# Mutating a nanobody against an arthropod glyoxalase-family protein

The surface this nanobody covered was a stretch of beta strands flanked by short helices. Phenylalanine, leucine and methionine side chains made much of it oily, with polar and charged groups scattered among them. It belonged to an arthropod protein containing a glyoxalase/fosfomycin resistance/dioxygenase domain, and the sequence used may be just one domain of that protein.

Target sequence: MSGGLSDQEAAKCCSEPDPATRDFIMQQTMYRIKDPKASLDFYTRVLGMRLLQKLDFPEMKFSLYFMGFEESVPETGSREERARWAFSRKATIELTQ

Starting nanobody: QVQLVESGGGLVQPGRSLRLSCAASGYIDDIYIMAWYRQAPGKQRELVASITRFGTTGYADSVKGRFTISRDNGKNTVYLQMNSLKPEDTAVYYCNVILMDYWGQGTQVTVSS

All structures and outcomes here came from a prediction model, so real binding may differ. Residues are numbered sequentially along each chain, without an antibody numbering scheme, and CDR1 to CDR3 are the nanobody's binding loops. A script chose the mutations, all in the nanobody, and each design was built on and compared with the template, the best design up to that point.

## Tyrosine 32 to phenylalanine

Tyr32 in CDR1 hydrogen-bonded to the target's Gln28 and Glu94 and rested against its Phe66 and Phe87. With phenylalanine there, the design came out behind in the prediction. The model could not place it reliably, perhaps because the missing hydroxyl had helped anchor the loop.

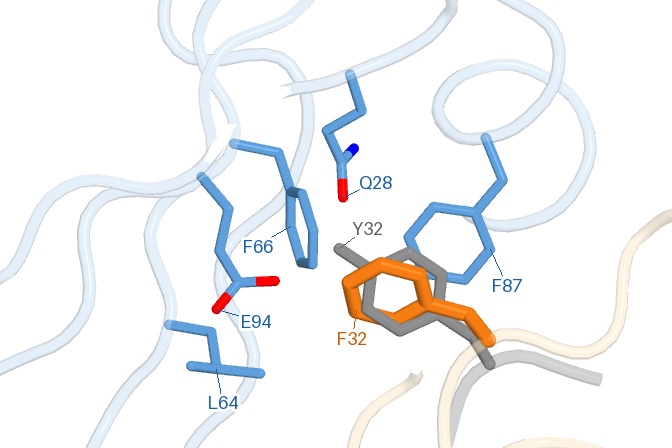
Tyrosine 32 to phenylalanine near target Gln28, Phe66, Phe87 and Glu94, with the old side chain gray, the new one orange and target residues blue. Here and below, any dashes link polar atoms that lie close in one sampled model; the text counts only contacts that most of the models share.

## Tyrosine 27 to aspartate

Tyr27, also in CDR1, had no consistent contact with the target. Changing it to aspartate weakened the modelled interaction and left the binding position uncertain. The contacts offered no explanation.

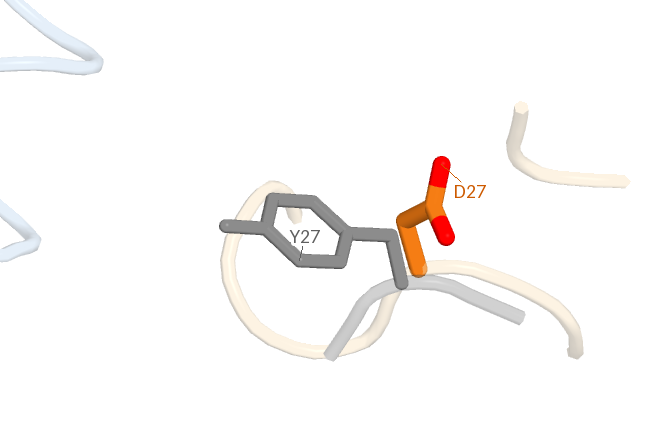
Tyrosine 27 to aspartate, with no target residue close enough to draw.

## Aspartate 30 to leucine and methionine 100 to leucine

Asp30 in CDR1 formed a salt bridge with the target's Arg84, while Met100 in CDR3 lay against Glu80, Ala83, Arg84 and Phe87 on the same helix. When both became leucine, the modelled interface deteriorated. No dependable arrangement emerged. Losing the charge pair was a plausible cause, but either mutation could have contributed.

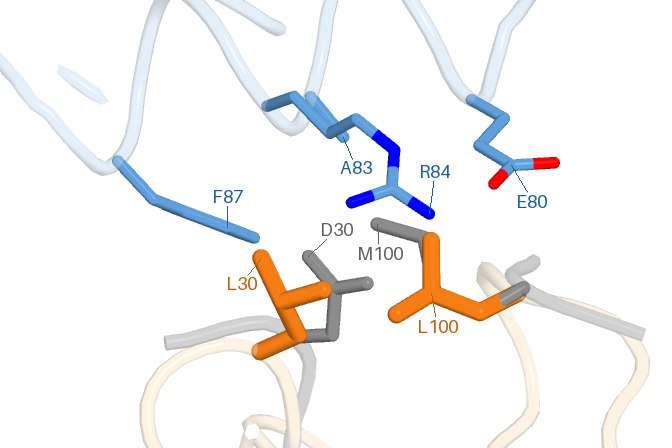
Aspartate 30 and methionine 100 to leucine, beside target Glu80, Ala83, Arg84 and Phe87.

## Isoleucine 98 to glutamate

Ile98 in CDR3 leaned on the target's Phe57. The glutamate design came out ahead in the prediction and became the template. Glu98 only grazed Phe57, but nanobody Ile33 now reached target Leu64, framework Leu47 reached Glu59, and Ser50 reached Met60. The gain may have come from the nanobody settling differently on the surface.

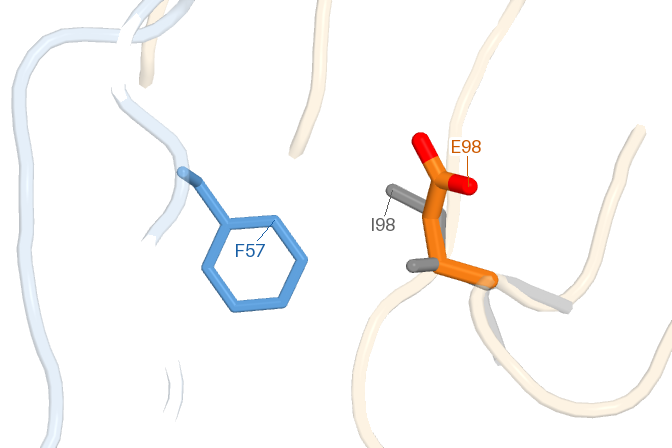
Isoleucine 98 to glutamate beside target Phe57.

## Tyrosine 32 to leucine

In the new template, Tyr32 still bonded to the target's Gln28 and Glu94 beside Phe66 and Phe87. Leucine made the modelled interaction weaker. Of those partners it kept only Phe87, and nanobody Asp30 lost its packing against target Arg84. Although nanobody Arg53 gained a hydrogen bond to target Gln27, an oily side chain alone apparently could not replace tyrosine.

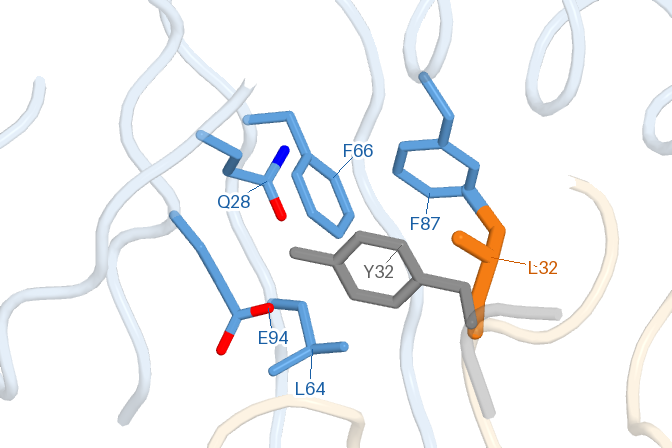
Tyrosine 32 to leucine among target Gln28, Phe66, Phe87 and Glu94.

## Tyrosine 32 to threonine and threonine 57 to serine

Threonine replaced Tyr32, with its ring contacts and hydrogen bonds, and serine replaced Thr57, a CDR2 residue that brushed the target's Met60 and Phe62. The pair fell behind the template in the prediction. Ser57 kept those faint contacts, whereas Thr32 held only target Phe87. Its hydroxyl was probably too close to the backbone to reach tyrosine's partners, though the serine's effect was not isolated.

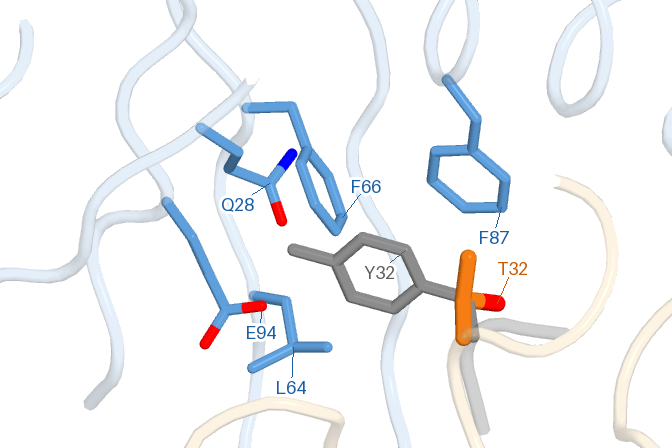
Tyrosine 32 to threonine near target Gln28, Phe66, Phe87 and Glu94.

## Tyrosine 32 to phenylalanine, with Glu98 present

This mutation removed the hydroxyl linking Tyr32 to the target's Gln28 and Glu94, now in the Glu98 template. The modelled interface deteriorated. Phe32 still lay against target Gln28, Phe66 and Phe87, but both hydrogen bonds were gone, as was the packing of nanobody Asp30 against target Arg84. The site seemed to need a ring and a polar tip together.

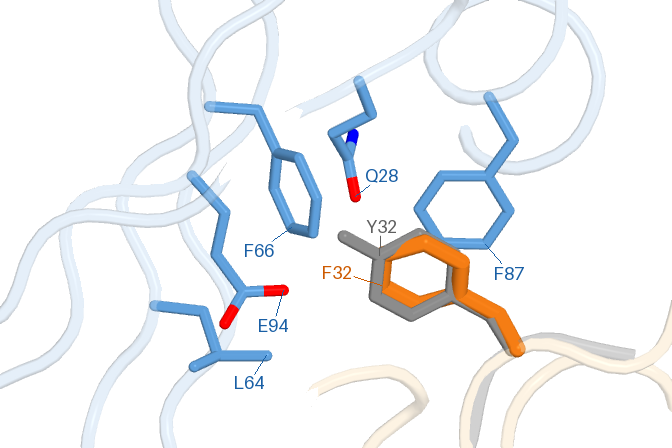
Tyrosine 32 to phenylalanine among target Gln28, Phe66, Phe87 and Glu94.

## Threonine 56 to proline and tyrosine 59 to glutamate

In CDR2, Thr56 hydrogen-bonded to the target's Arg32 and touched Phe62 and Thr96, while Tyr59 skimmed the target's Glu59 and Met60. With proline and glutamate in their places, the design came out far behind in the prediction. Pro56 met target Met30 and Thr96 but lost Arg32 and Phe62. Proline may have distorted the loop, or the new glutamate may have been repelled by the target's Glu59.

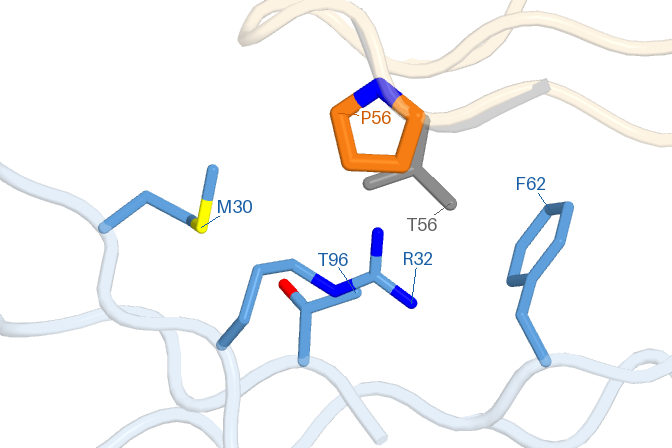
Threonine 56 to proline near target Met30, Arg32, Phe62 and Thr96.

## Glycine 58 to valine

Gly58 in CDR2 made only glancing contact with the target's Met60 and Phe62. Valine there made the modelled interaction much weaker. The model found no convincing placement, suggesting that a branched side chain crowded the interface or strained the backbone.

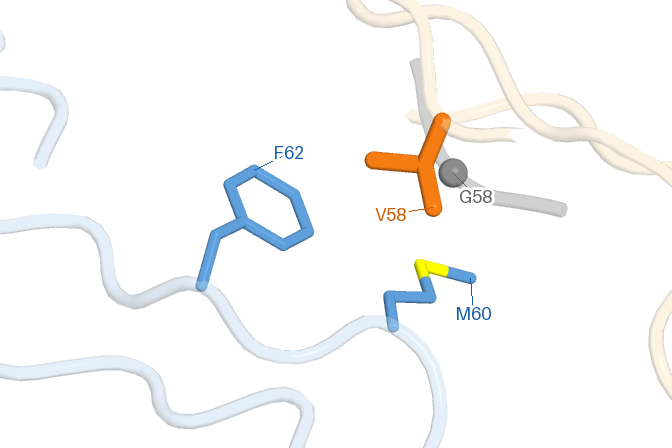
Glycine 58 to valine beside target Met60 and Phe62.

## Isoleucine 33 to arginine and serine 50 to glutamine

Ile33 in CDR1 sat against the target's Phe57 and Leu64, and Ser50 in CDR2 against its Met60. Swapping in arginine and glutamine caused the modelled interface to deteriorate sharply, with no reliable docking position. Both put longer polar side chains onto an oily patch, and either could have been responsible.

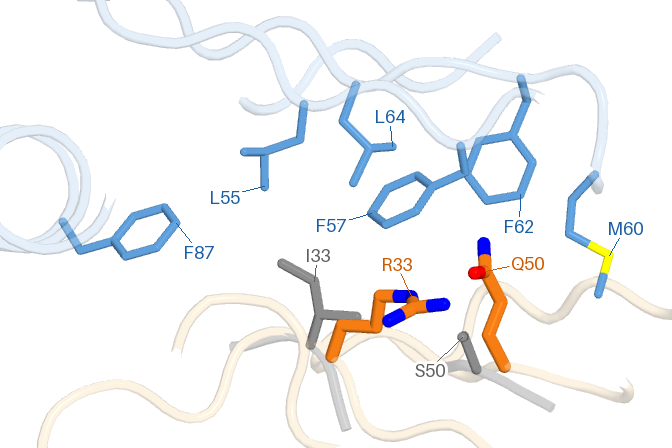
Isoleucine 33 to arginine and serine 50 to glutamine near target Phe57, Met60, Phe62 and Leu64.

## Tyrosine 59 to isoleucine

Tyr59, lightly touching the target's Glu59 and Met60, was changed to isoleucine. The prediction was essentially level, and the template stayed. Ile59 still skimmed Met60, while nanobody Met100 lost contact with target Ala83. The tyrosine ring apparently contributed little at this edge.

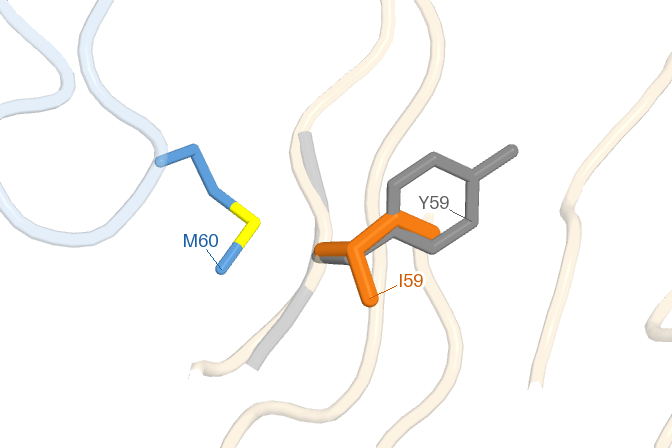
Tyrosine 59 to isoleucine beside target Met60.

## Tyrosine 27 to aspartate and aspartate 29 to tyrosine

These CDR1 residues traded identities: Tyr27 had no lasting target contact, and Asp29 just reached the target's Phe87 and Ser88. The modelled interaction got stronger, making this the new template. Asp27 still had no regular partner, but Tyr29 lay against target Gln27 and Ser88. Its larger ring plausibly added useful coverage, although it was never tested alone.

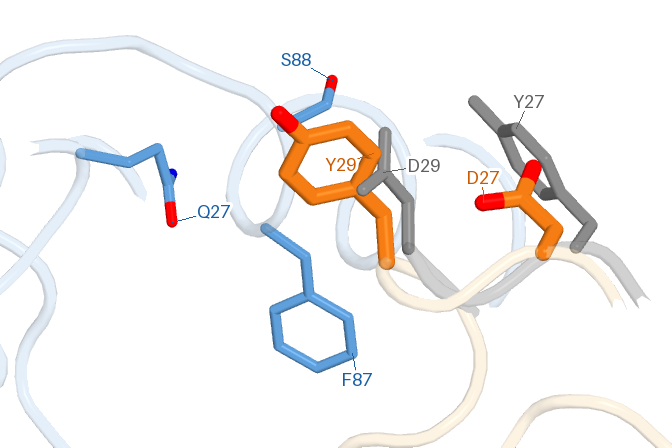
Tyrosine 27 to aspartate and aspartate 29 to tyrosine, with target Gln27, Phe87 and Ser88.

## Threonine 52 to arginine

Thr52 in CDR2 nestled against the target's Phe62 and Leu64. The arginine design finished far behind in the prediction and had no well-defined position on the target. A long, charged side chain was probably hard to accommodate in this close, hydrophobic spot.

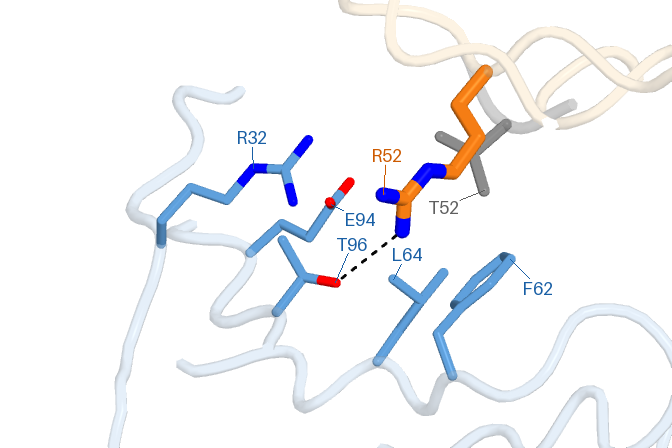
Threonine 52 to arginine near target Arg32, Phe62, Leu64 and Glu94.

## Glycine 58 to alanine

Alanine added a single methyl group to Gly58, which sat at the fringe of the target's Met60 and Phe62. The modelled interface deteriorated greatly. Ala58 pressed against Met60, and some contacts appeared elsewhere, but nanobody Ser50 lost target Phe62 and Thr52 lost Leu64. Together with valine, this suggested that even a small side chain here disturbed the fit of CDR2.

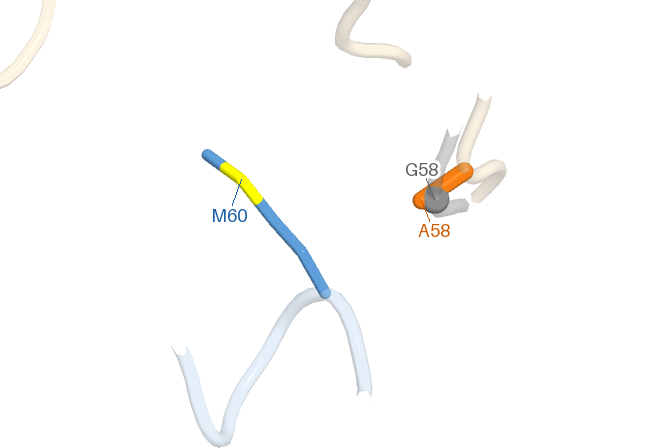
Glycine 58 to alanine beside target Met60.

## Aspartate 30 to tyrosine

Asp30, the salt-bridge partner of the target's Arg84, became tyrosine. The modelled interaction grew much weaker. The ring still touched Arg84 but could not pair with its charge, and neighbouring Tyr29 lost target Gln27. This fitted the earlier leucine design in pointing to a need for negative charge here.

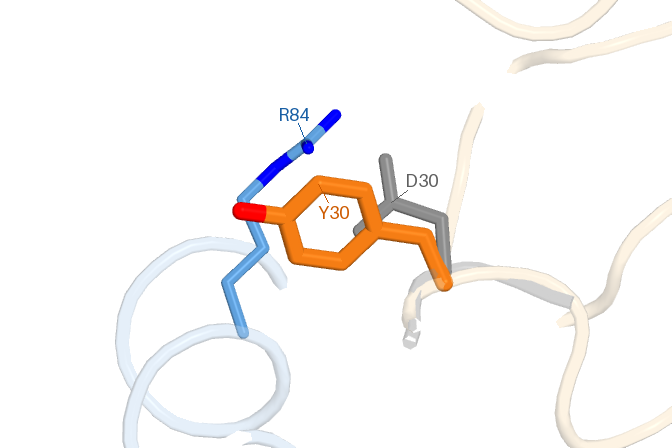
Aspartate 30 to tyrosine beside target Arg84.

## Methionine 100 to phenylalanine

Met100 lay along the target's Glu80, Ala83, Arg84 and Phe87. With phenylalanine, the modelled interface improved, and the design took over as template. Phe100 kept all but Ala83. Nanobody Asp27 gained a salt bridge to target Arg84 and Tyr29 gained Phe87, while Leu99 lost Arg79. The benefit may have been indirect, through a better seating of CDR1.

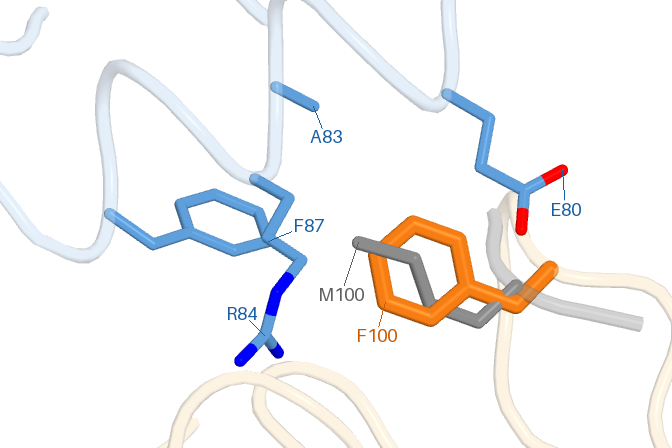
Methionine 100 to phenylalanine against target Glu80, Ala83, Arg84 and Phe87.

## Phenylalanine 54 to serine

Phe54 in CDR2 covered the target's Gln28, Thr29 and Met30. Serine put the design far behind in the prediction. Ser54 kept Met30 and hydrogen-bonded to target Glu94, but nanobody Tyr29, Tyr32 and Ile33 each lost a packing contact. The new bond apparently could not repay the loss of a broad ring.

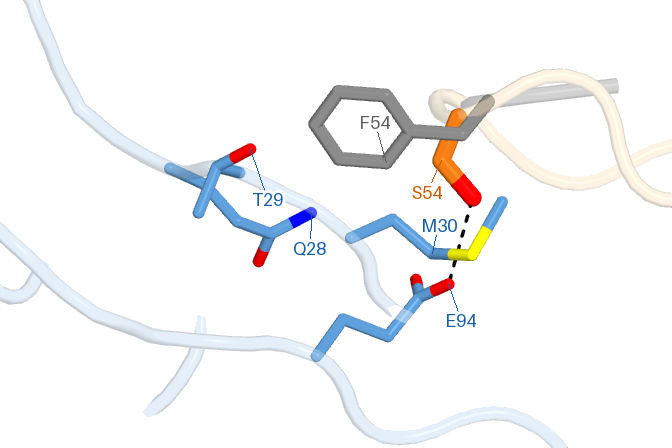
Phenylalanine 54 to serine near target Gln28, Thr29, Met30 and Glu94.

## Threonine 52 to phenylalanine

Thr52, tucked against the target's Phe62 and Leu64, was replaced with phenylalanine. The modelled interaction weakened severely. Phe52 kept both partners and added target Phe57, but nanobody Ile33 lost Leu64 and Ser50 lost Phe62. Since arginine had also fared badly, bulk was the likely problem, even with suitably oily chemistry.

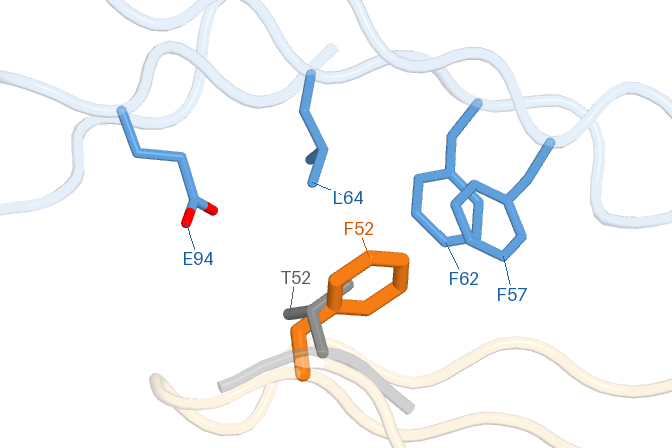
Threonine 52 to phenylalanine among target Phe57, Phe62, Leu64 and Glu94.

## Phenylalanine 100 to valine

Phe100 rested on the target's Glu80, Arg84 and Phe87. Valine left the prediction about unchanged, so the template kept phenylalanine. Val100 touched only Glu80, while nanobody Leu99 regained target Arg79. The ring's own contacts therefore seemed dispensable.

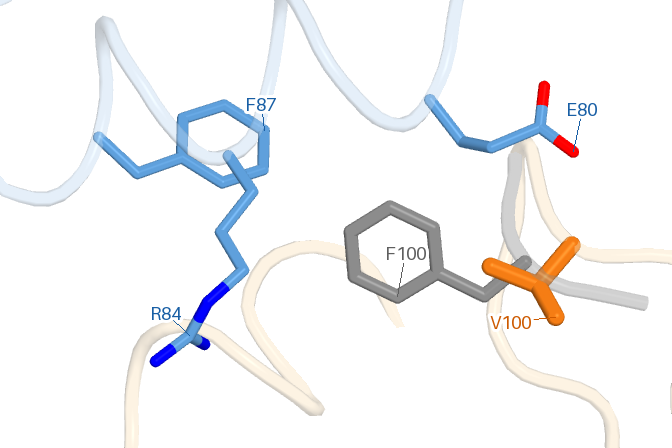
Phenylalanine 100 to valine near target Glu80, Arg84 and Phe87.

## The final design

The best design carried tyrosine 27 to aspartate, aspartate 29 to tyrosine, isoleucine 98 to glutamate and methionine 100 to phenylalanine. It came out far ahead of the starting nanobody in the prediction, though its interface was modelled with only moderate confidence.

Final nanobody: QVQLVESGGGLVQPGRSLRLSCAASGDIYDIYIMAWYRQAPGKQRELVASITRFGTTGYADSVKGRFTISRDNGKNTVYLQMNSLKPEDTAVYYCNVELFDYWGQGTQVTVSS

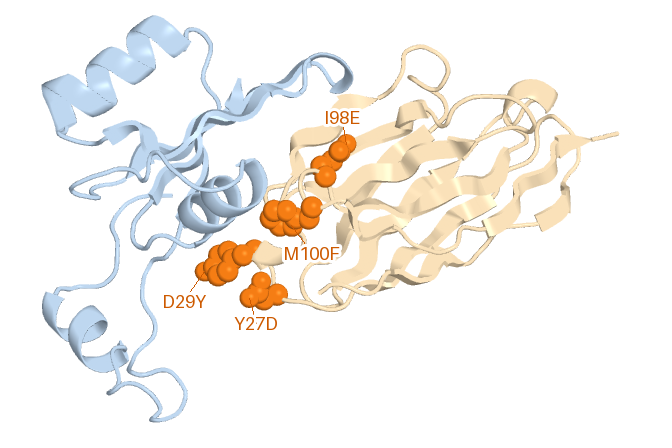
The final complex, with the target pale blue, the nanobody pale orange and the mutated side chains as orange spheres.

## What this target wants from a binder

The predictions favored tyrosine at nanobody position 32, its ring against target Phe66 and Phe87 and its hydroxyl bonded to Gln28 and Glu94. They also favored a broad ring at 54 over the target's Gln28 to Met30, and negative charge at 30 facing Arg84. Asp27 and Tyr29, favored as a pair, added another salt bridge to Arg84 and more coverage around it.

Over the oily patch of target Phe57, Met60, Phe62 and Leu64, the model preferred a close fit: threonine at 52, glycine at 58 and, on less direct evidence, isoleucine at 33, serine at 50 and threonine at 56. Glutamate beat isoleucine at 98. There was more freedom at 100, where phenylalanine and valine performed alike, and at 59, which accepted isoleucine.

The changes to avoid, according to these predictions, were removing the hydroxyl at 32, the charge at 30 or the ring at 54, and adding bulk at 52 or 58, even when a larger side chain made new contacts of its own.